# Fitting a minibinder to the surface of HapK

The surface covered by this binder combines two kinds of structure: a stretch of helices and the neighboring strands of a beta sheet, with both oily and charged side chains. It belongs to the target, the REDY-like protein HapK from Actinomycetes. The binder is an 86-residue miniprotein.

Target sequence: MLRAVFVRTLKAGVTYEQFMEAWVPEDVDDYPAKVSVSRNAADDRQVITILELDMSVAEFEDKRTALTRPDALERLAEIVDTTELAGLYEDVFGNKDL

Starting binder sequence: SKKRRLFVFVDIRFDEEDDRYHIDLTIYDEETGEELDRGKYPLSAKGYDIEPEEFVLYVEVPETMSVFALPFVLLEKVLKELRKRR

Nothing here is measured in an experiment: structures and binding effects are all computational predictions. Each step makes one or more replacements in the best design so far, beginning with a binder that has no reliably predicted position on HapK.

## Step 1: Glu76Pro

With Glu76Pro, computed binding goes down. Neither version docks convincingly, so contacts cannot explain the drop. The position lies in the binder's helix, which proline may disrupt because it lacks a backbone hydrogen-bond donor. Glutamate stays.

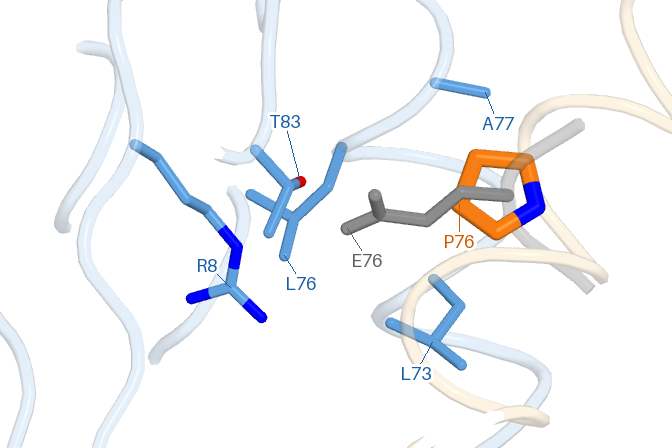
Glu76Pro, with the old side chain in gray, the new one in orange, and target residues including Arg8, Leu73 and Thr83 in blue. These views use one predicted model apiece and draw its polar contacts as dashes; the text goes by what most predictions agree on, which may be fewer bonds.

## Step 2: Arg38Met

Arg38Met leaves predicted binding about the same. Trading a positive charge for a flexible, nonpolar side chain in the binder's third strand still yields no dependable placement, and the starting design is retained.

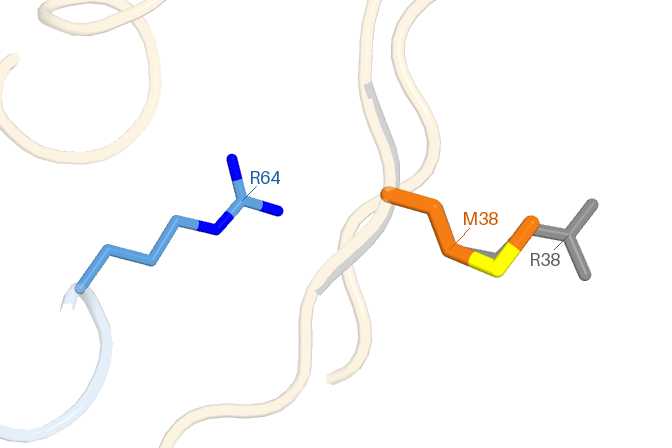
Arg38Met beside target Arg64.

## Step 3: Met65Ala and Phe68Glu

Together, Met65Ala and Phe68Glu are predicted to be harmless, but bring no gain. One shortens a loop side chain, while the other swaps an aromatic ring in the helix for a negative charge. Docking remains uncertain, and neither is kept.

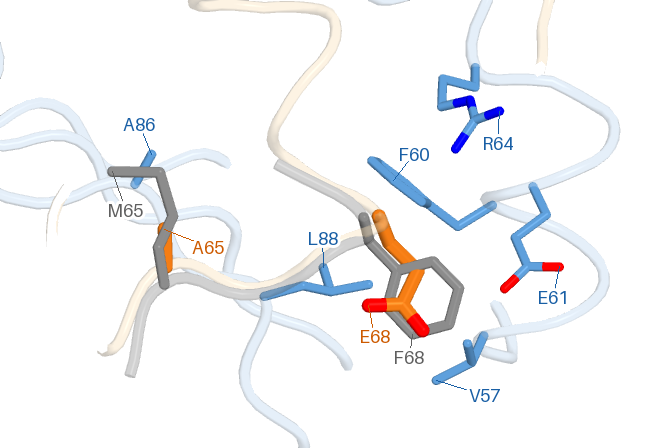
Phe68Glu and Met65Ala with target residues including Phe60, Glu61, Ala86 and Leu88.

## Step 4: Phe68Leu

Phe68Leu is predicted to boost binding. The binder now takes up a credible position, with its Leu68 resting against target Phe60, Glu61 and Leu88. Leucine may offer a useful compromise, less bulky than phenylalanine yet hydrophobic, unlike glutamate. This becomes the best design so far.

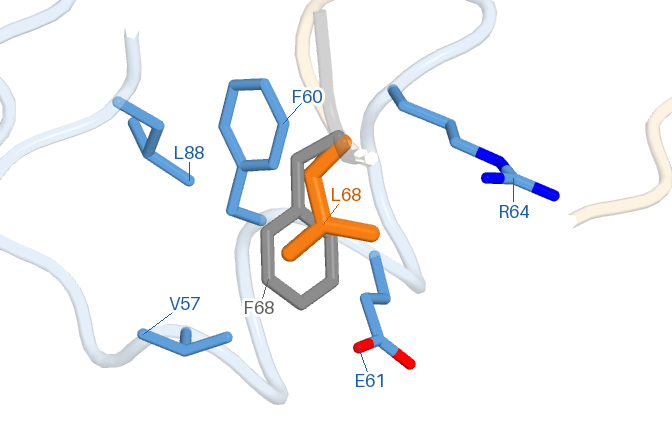
Phe68Leu among target Val57, Phe60, Glu61, Arg64 and Leu88.

## Step 5: Pro42Val

Predicted binding is weaker with Pro42Val. The binder's Pro42, in the third strand, sits against target Thr65, whereas the valine variant cannot be placed with confidence. Proline's rigid ring may help shape this segment, and it is retained.

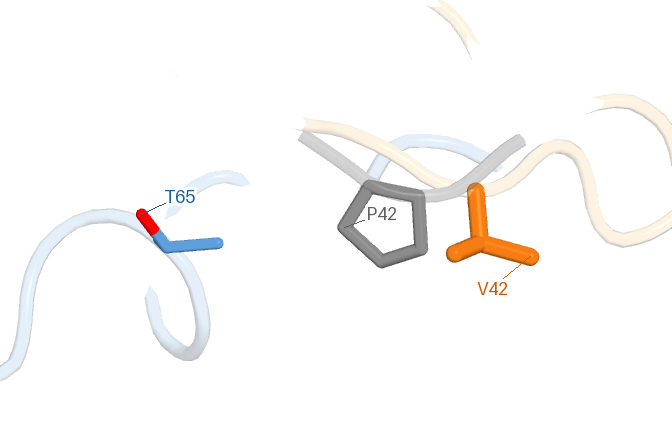
Pro42Val next to target Thr65.

## Step 6: Asp37Glu and Arg83Tyr

The pair Asp37Glu and Arg83Tyr is expected to reduce affinity. Beforehand, the binder's strand residue Asp37 forms a salt bridge with target Arg64, and its helix residue Arg83 forms another with target Glu78. Afterward, no trustworthy complex emerges. Either the longer acid or the lost positive charge could be responsible, and both replacements are dropped.

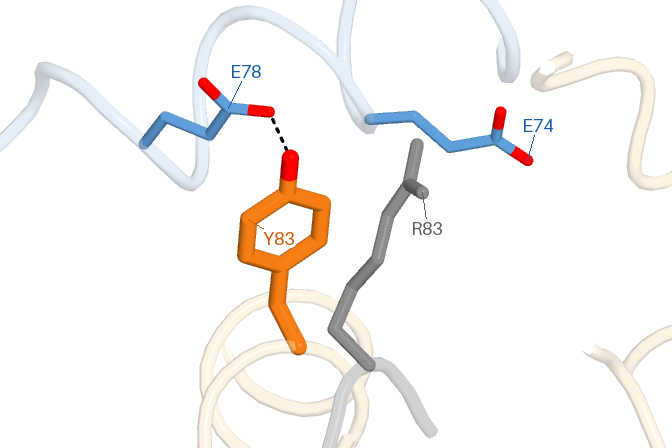
Arg83Tyr with target Glu74 and Glu78.

## Step 7: Leu43Val

With Leu43Val, computed binding goes up. Leucine in this binder loop has no consistent contact with HapK, while valine grazes target Pro70, Asp71 and Glu74. Such light contact hardly explains the gain, though a smaller side chain may let the loop settle more comfortably. Val43 is carried forward.

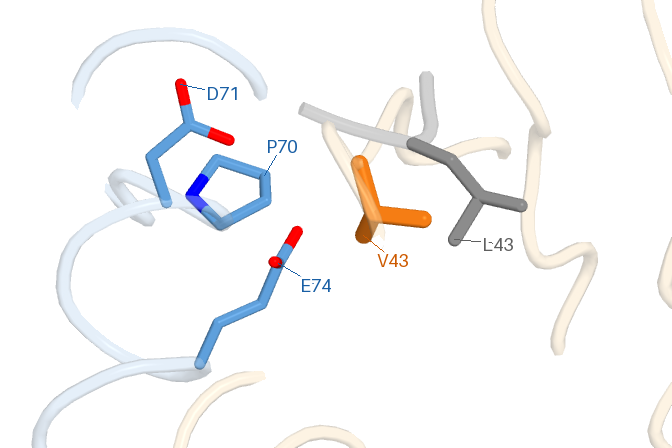
Leu43Val near target Pro70, Asp71 and Glu74.

## Step 8: Gly39Glu and Leu75Phe

Combining Gly39Glu with Leu75Phe makes predicted binding much weaker. In the best design so far, strand residue Gly39 brushes target Arg64, and helix residue Leu75 leans on target Leu73. With both enlarged, the binder loses its defined placement. Crowding is plausible, but neither replacement can be blamed individually. The pair is set aside.

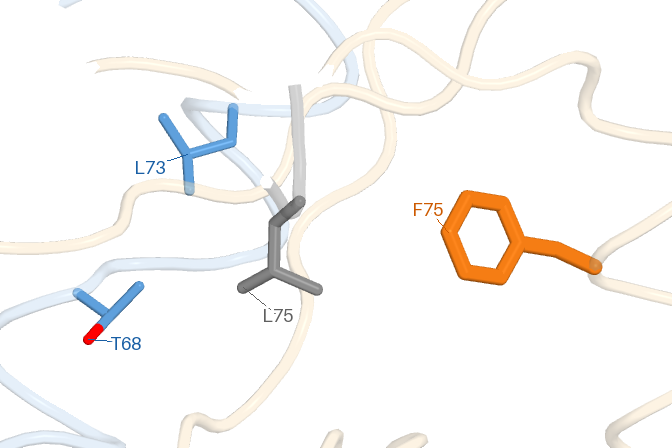
Leu75Phe near target Thr68 and Leu73, with the variant overlaid on the earlier design's pose.

## Step 9: Val43His, Met65Val, Leu68Gln and Ala69Tyr

Val43His, Met65Val, Leu68Gln and Ala69Tyr are together predicted to be very harmful. Beyond the light touch of Val43, the original binder residues make substantial contact: Met65 with target Thr83, Leu85 and Ala86, Leu68 with target Glu61 and Leu88, and Ala69 with target Ala86 and Gly87.

The variant has no reliable docking and is discarded. A polar glutamine or a bulky tyrosine may suit this largely nonpolar patch poorly, but the effects cannot be separated.

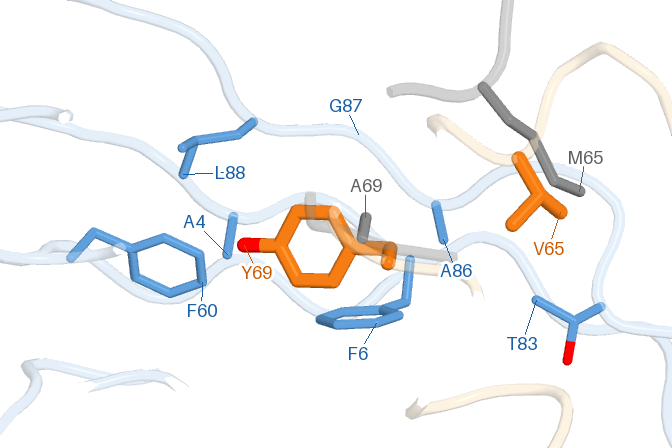
Ala69Tyr and Met65Val with target residues including Phe6, Phe60, Thr83 and Ala86.

## Step 10: Gly47Phe

Gly47Phe is predicted to diminish binding. The loop glycine has no lasting contact, and the new ring reaches target Glu74. Elsewhere, however, binder Ser66 loses a hydrogen bond to the backbone of target Leu88. The added contact may come at the price of a shifted fit or a strained loop, so glycine stays.

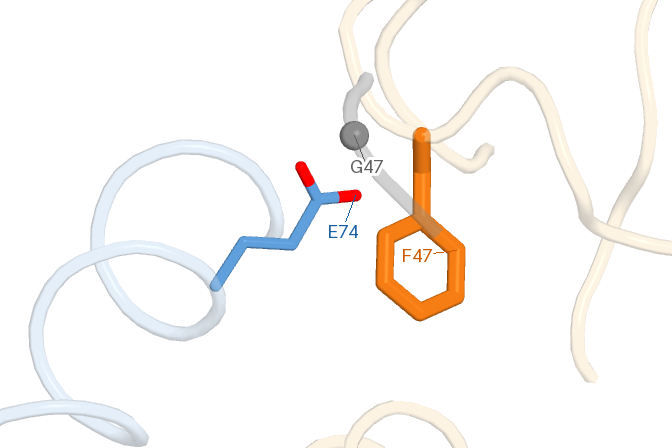
Gly47Phe beside target Glu74, with the old binder overlaid on the new pose.

## Step 11: Arg38Val

After Arg38Val, computed binding goes down. Binder Arg38 uses its backbone to hydrogen-bond with target Arg64. Valine only skims target Arg64 and Thr65, and binder Pro42 loses its contact with that threonine. Since the lost bond involves the backbone, the replacement may alter how the strand lies. Arginine is retained.

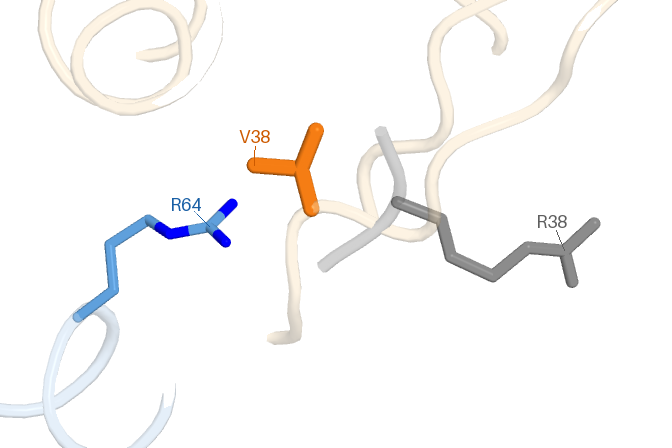
Arg38Val alongside target Arg64.

## Step 12: Gly39Glu, Ala69Leu, Phe72Trp and Lys80Gln

The set Gly39Glu, Ala69Leu, Phe72Trp and Lys80Gln is expected to enhance affinity greatly. Where glycine scarcely reached target Arg64, binder Glu39 lies against it, forms a salt bridge with it and hydrogen-bonds to target Thr65.

In the binder's helix, Leu69 keeps alanine's contacts and extends to target Phe6, Phe60 and Leu88. Binder Trp72 preserves phenylalanine's packing against target Phe6, Phe60, Leu67 and Thr68, adds target Leu51 and Arg64, and hydrogen-bonds to that same Thr68. Binder Gln80 retains lysine's contact with target Ala77 and its bond to the backbone of target Val80, but not the bond to target Asp81.

Neighbors adjust too. Binder Pro42 moves from target Thr65 to Pro70, and binder Leu68 gains packing with target Phe60 and a backbone hydrogen bond to target Arg64. Binder Arg38 and Lys40 lose their backbone bonds to HapK.

Fuller hydrophobic packing and new polar pairings probably contribute, though no single replacement can claim the gain. All four are kept, including the Gly39Glu that was discarded in step 8.

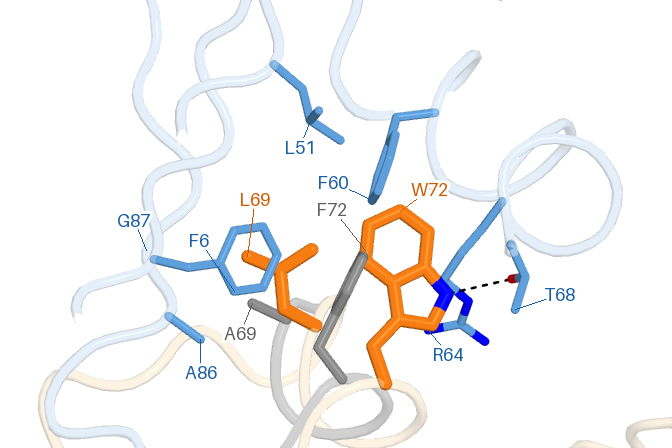
Phe72Trp and Ala69Leu with target residues including Phe6, Leu51, Phe60 and Thr68.

## Step 13: Asp37Gln

With Asp37Gln, computed binding holds about steady. The salt bridge to target Arg64 becomes a hydrogen bond. Other contacts are traded: binder Trp72 gains target Leu73, for example, while binder Glu39 loses its bond to target Thr65. A charge at position 37 seems dispensable here, perhaps because Glu39 pairs with the same arginine. Aspartate stays.

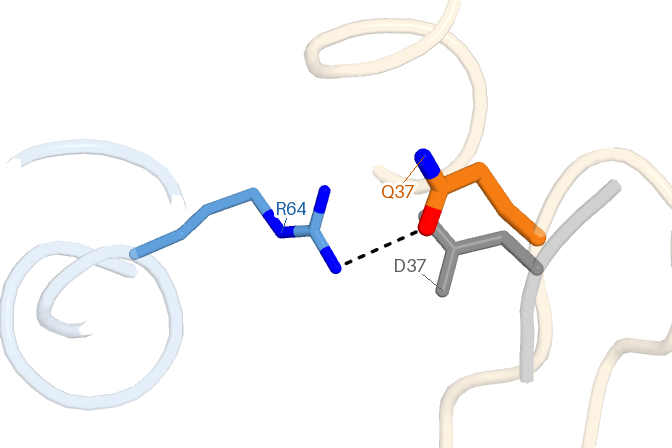
Asp37Gln next to target Arg64.

## Step 14: Tyr21Trp and Leu75Phe

With Tyr21Trp and Leu75Phe, predicted binding is stronger. Position 21, in the binder's second strand, makes no persistent target contact in either form. Binder Phe75 keeps leucine's contact with target Leu73 and also reaches target Pro70. Along the helix, binder Val73, Glu76 and Leu79 gain packing against target Thr83, Leu73 and Ala77, respectively. Some packing around target Arg64 is lost, as is a backbone bond from binder Ala45 to target Glu74.

The helix may sit more snugly, though an indirect contribution from Trp21 cannot be excluded. Both replacements are kept. The design now holds both changes from step 8, suggesting that their effect depends on the surrounding residues.

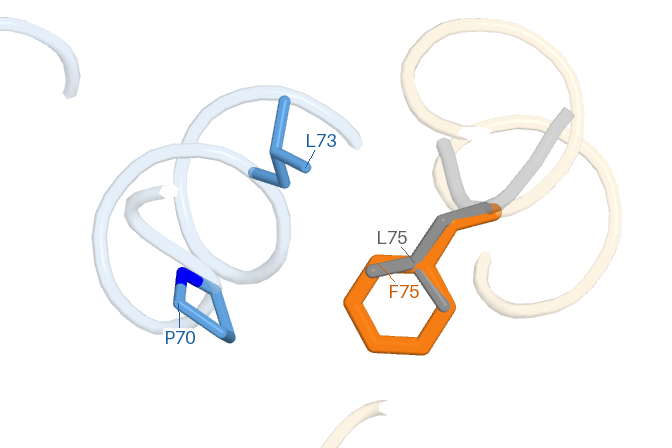
Leu75Phe with target Pro70 and Leu73.

## Step 15: Trp72Phe

Trp72Phe is predicted to diminish binding sharply. Tryptophan contacts target Phe6, Phe60, Arg64, Leu67, Thr68 and Leu73. Phenylalanine loses Phe60, Leu67 and Leu73 from that set, along with the hydrogen bond to Thr68, and new contacts elsewhere do not compensate.

This reversal isolates position 72. Tryptophan's broader ring and its NH donor both plausibly matter at a site that mixes oily side chains with a polar partner. Trp72 stays.

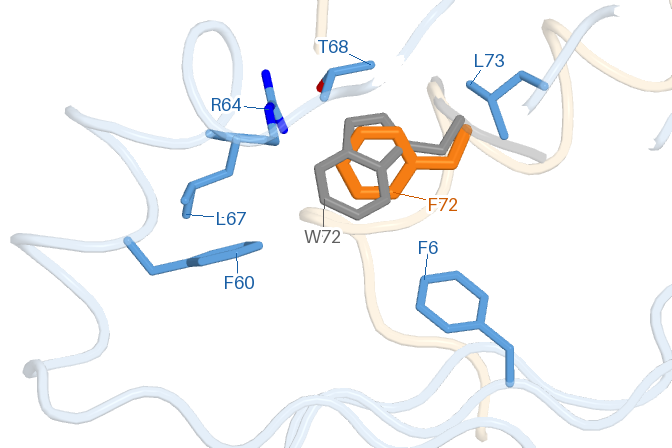
Trp72Phe among target Phe6, Phe60, Arg64, Leu67, Thr68 and Leu73.

## Step 16: Glu39Ile and Tyr48Arg

With Glu39Ile and Tyr48Arg, computed binding goes down steeply. Binder Glu39 pairs with target Arg64 and hydrogen-bonds to target Thr65, while the binder's loop residue Tyr48 bonds to the backbone of target Glu74. The variant has no clear position on HapK. Isoleucine's side chain cannot supply glutamate's polar interactions, but the arginine may share the blame. Neither is kept.

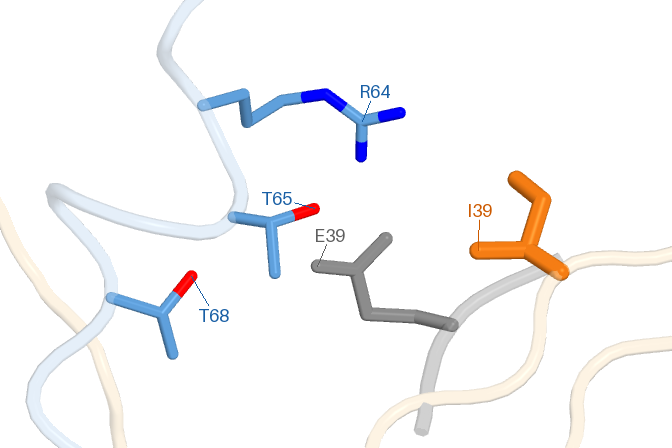
Glu39Ile near target Arg64, Thr65 and Thr68, with the variant overlaid on the earlier design's pose.

## The resulting design

The best design overall comes from step 14 and carries Tyr21Trp, Gly39Glu, Leu43Val, Phe68Leu, Ala69Leu, Phe72Trp, Leu75Phe and Lys80Gln. Its predicted binding is far stronger than that of the starting design, and its interface is modelled with confidence.

Final binder sequence: SKKRRLFVFVDIRFDEEDDRWHIDLTIYDEETGEELDREKYPVSAKGYDIEPEEFVLYVEVPETMSVLLLPWVLFEKVLQELRKRR

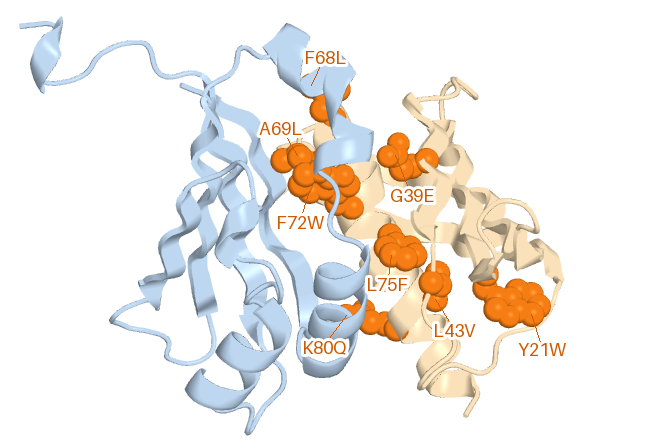
The whole final complex, with HapK in pale blue, the binder in pale orange and side chains that differ from the start as orange spheres.

## What HapK wants from a binder

The predictions favor a helix with a hydrophobic face. The clearest evidence supports tryptophan at binder position 72, reaching target Phe6, Phe60 and Thr68, and leucine at 68 beside target Phe60. Binder Met65 and Leu69 cover the target's strands, while Phe75 and Leu79 meet its helical surface, although their individual contributions are untested.

Around this core, the models favor complementary polar groups. These include glutamate at binder position 39 and aspartate or glutamine at 37, facing target Arg64. Binder Glu76 pairs with target Arg8 and binder Arg83 with target Glu78, while binder Tyr48, Ser66 and Gln80 bond to the target's backbone. In supporting roles, the binder fares better with Arg38, Pro42, Val43 and Gly47.

The predictions argue against proline at binder position 76, valine at 38 or 42, and phenylalanine at 47 or 72. More tentatively, they discourage combinations that make the hydrophobic face polar or strip charges from positions 39 and 83.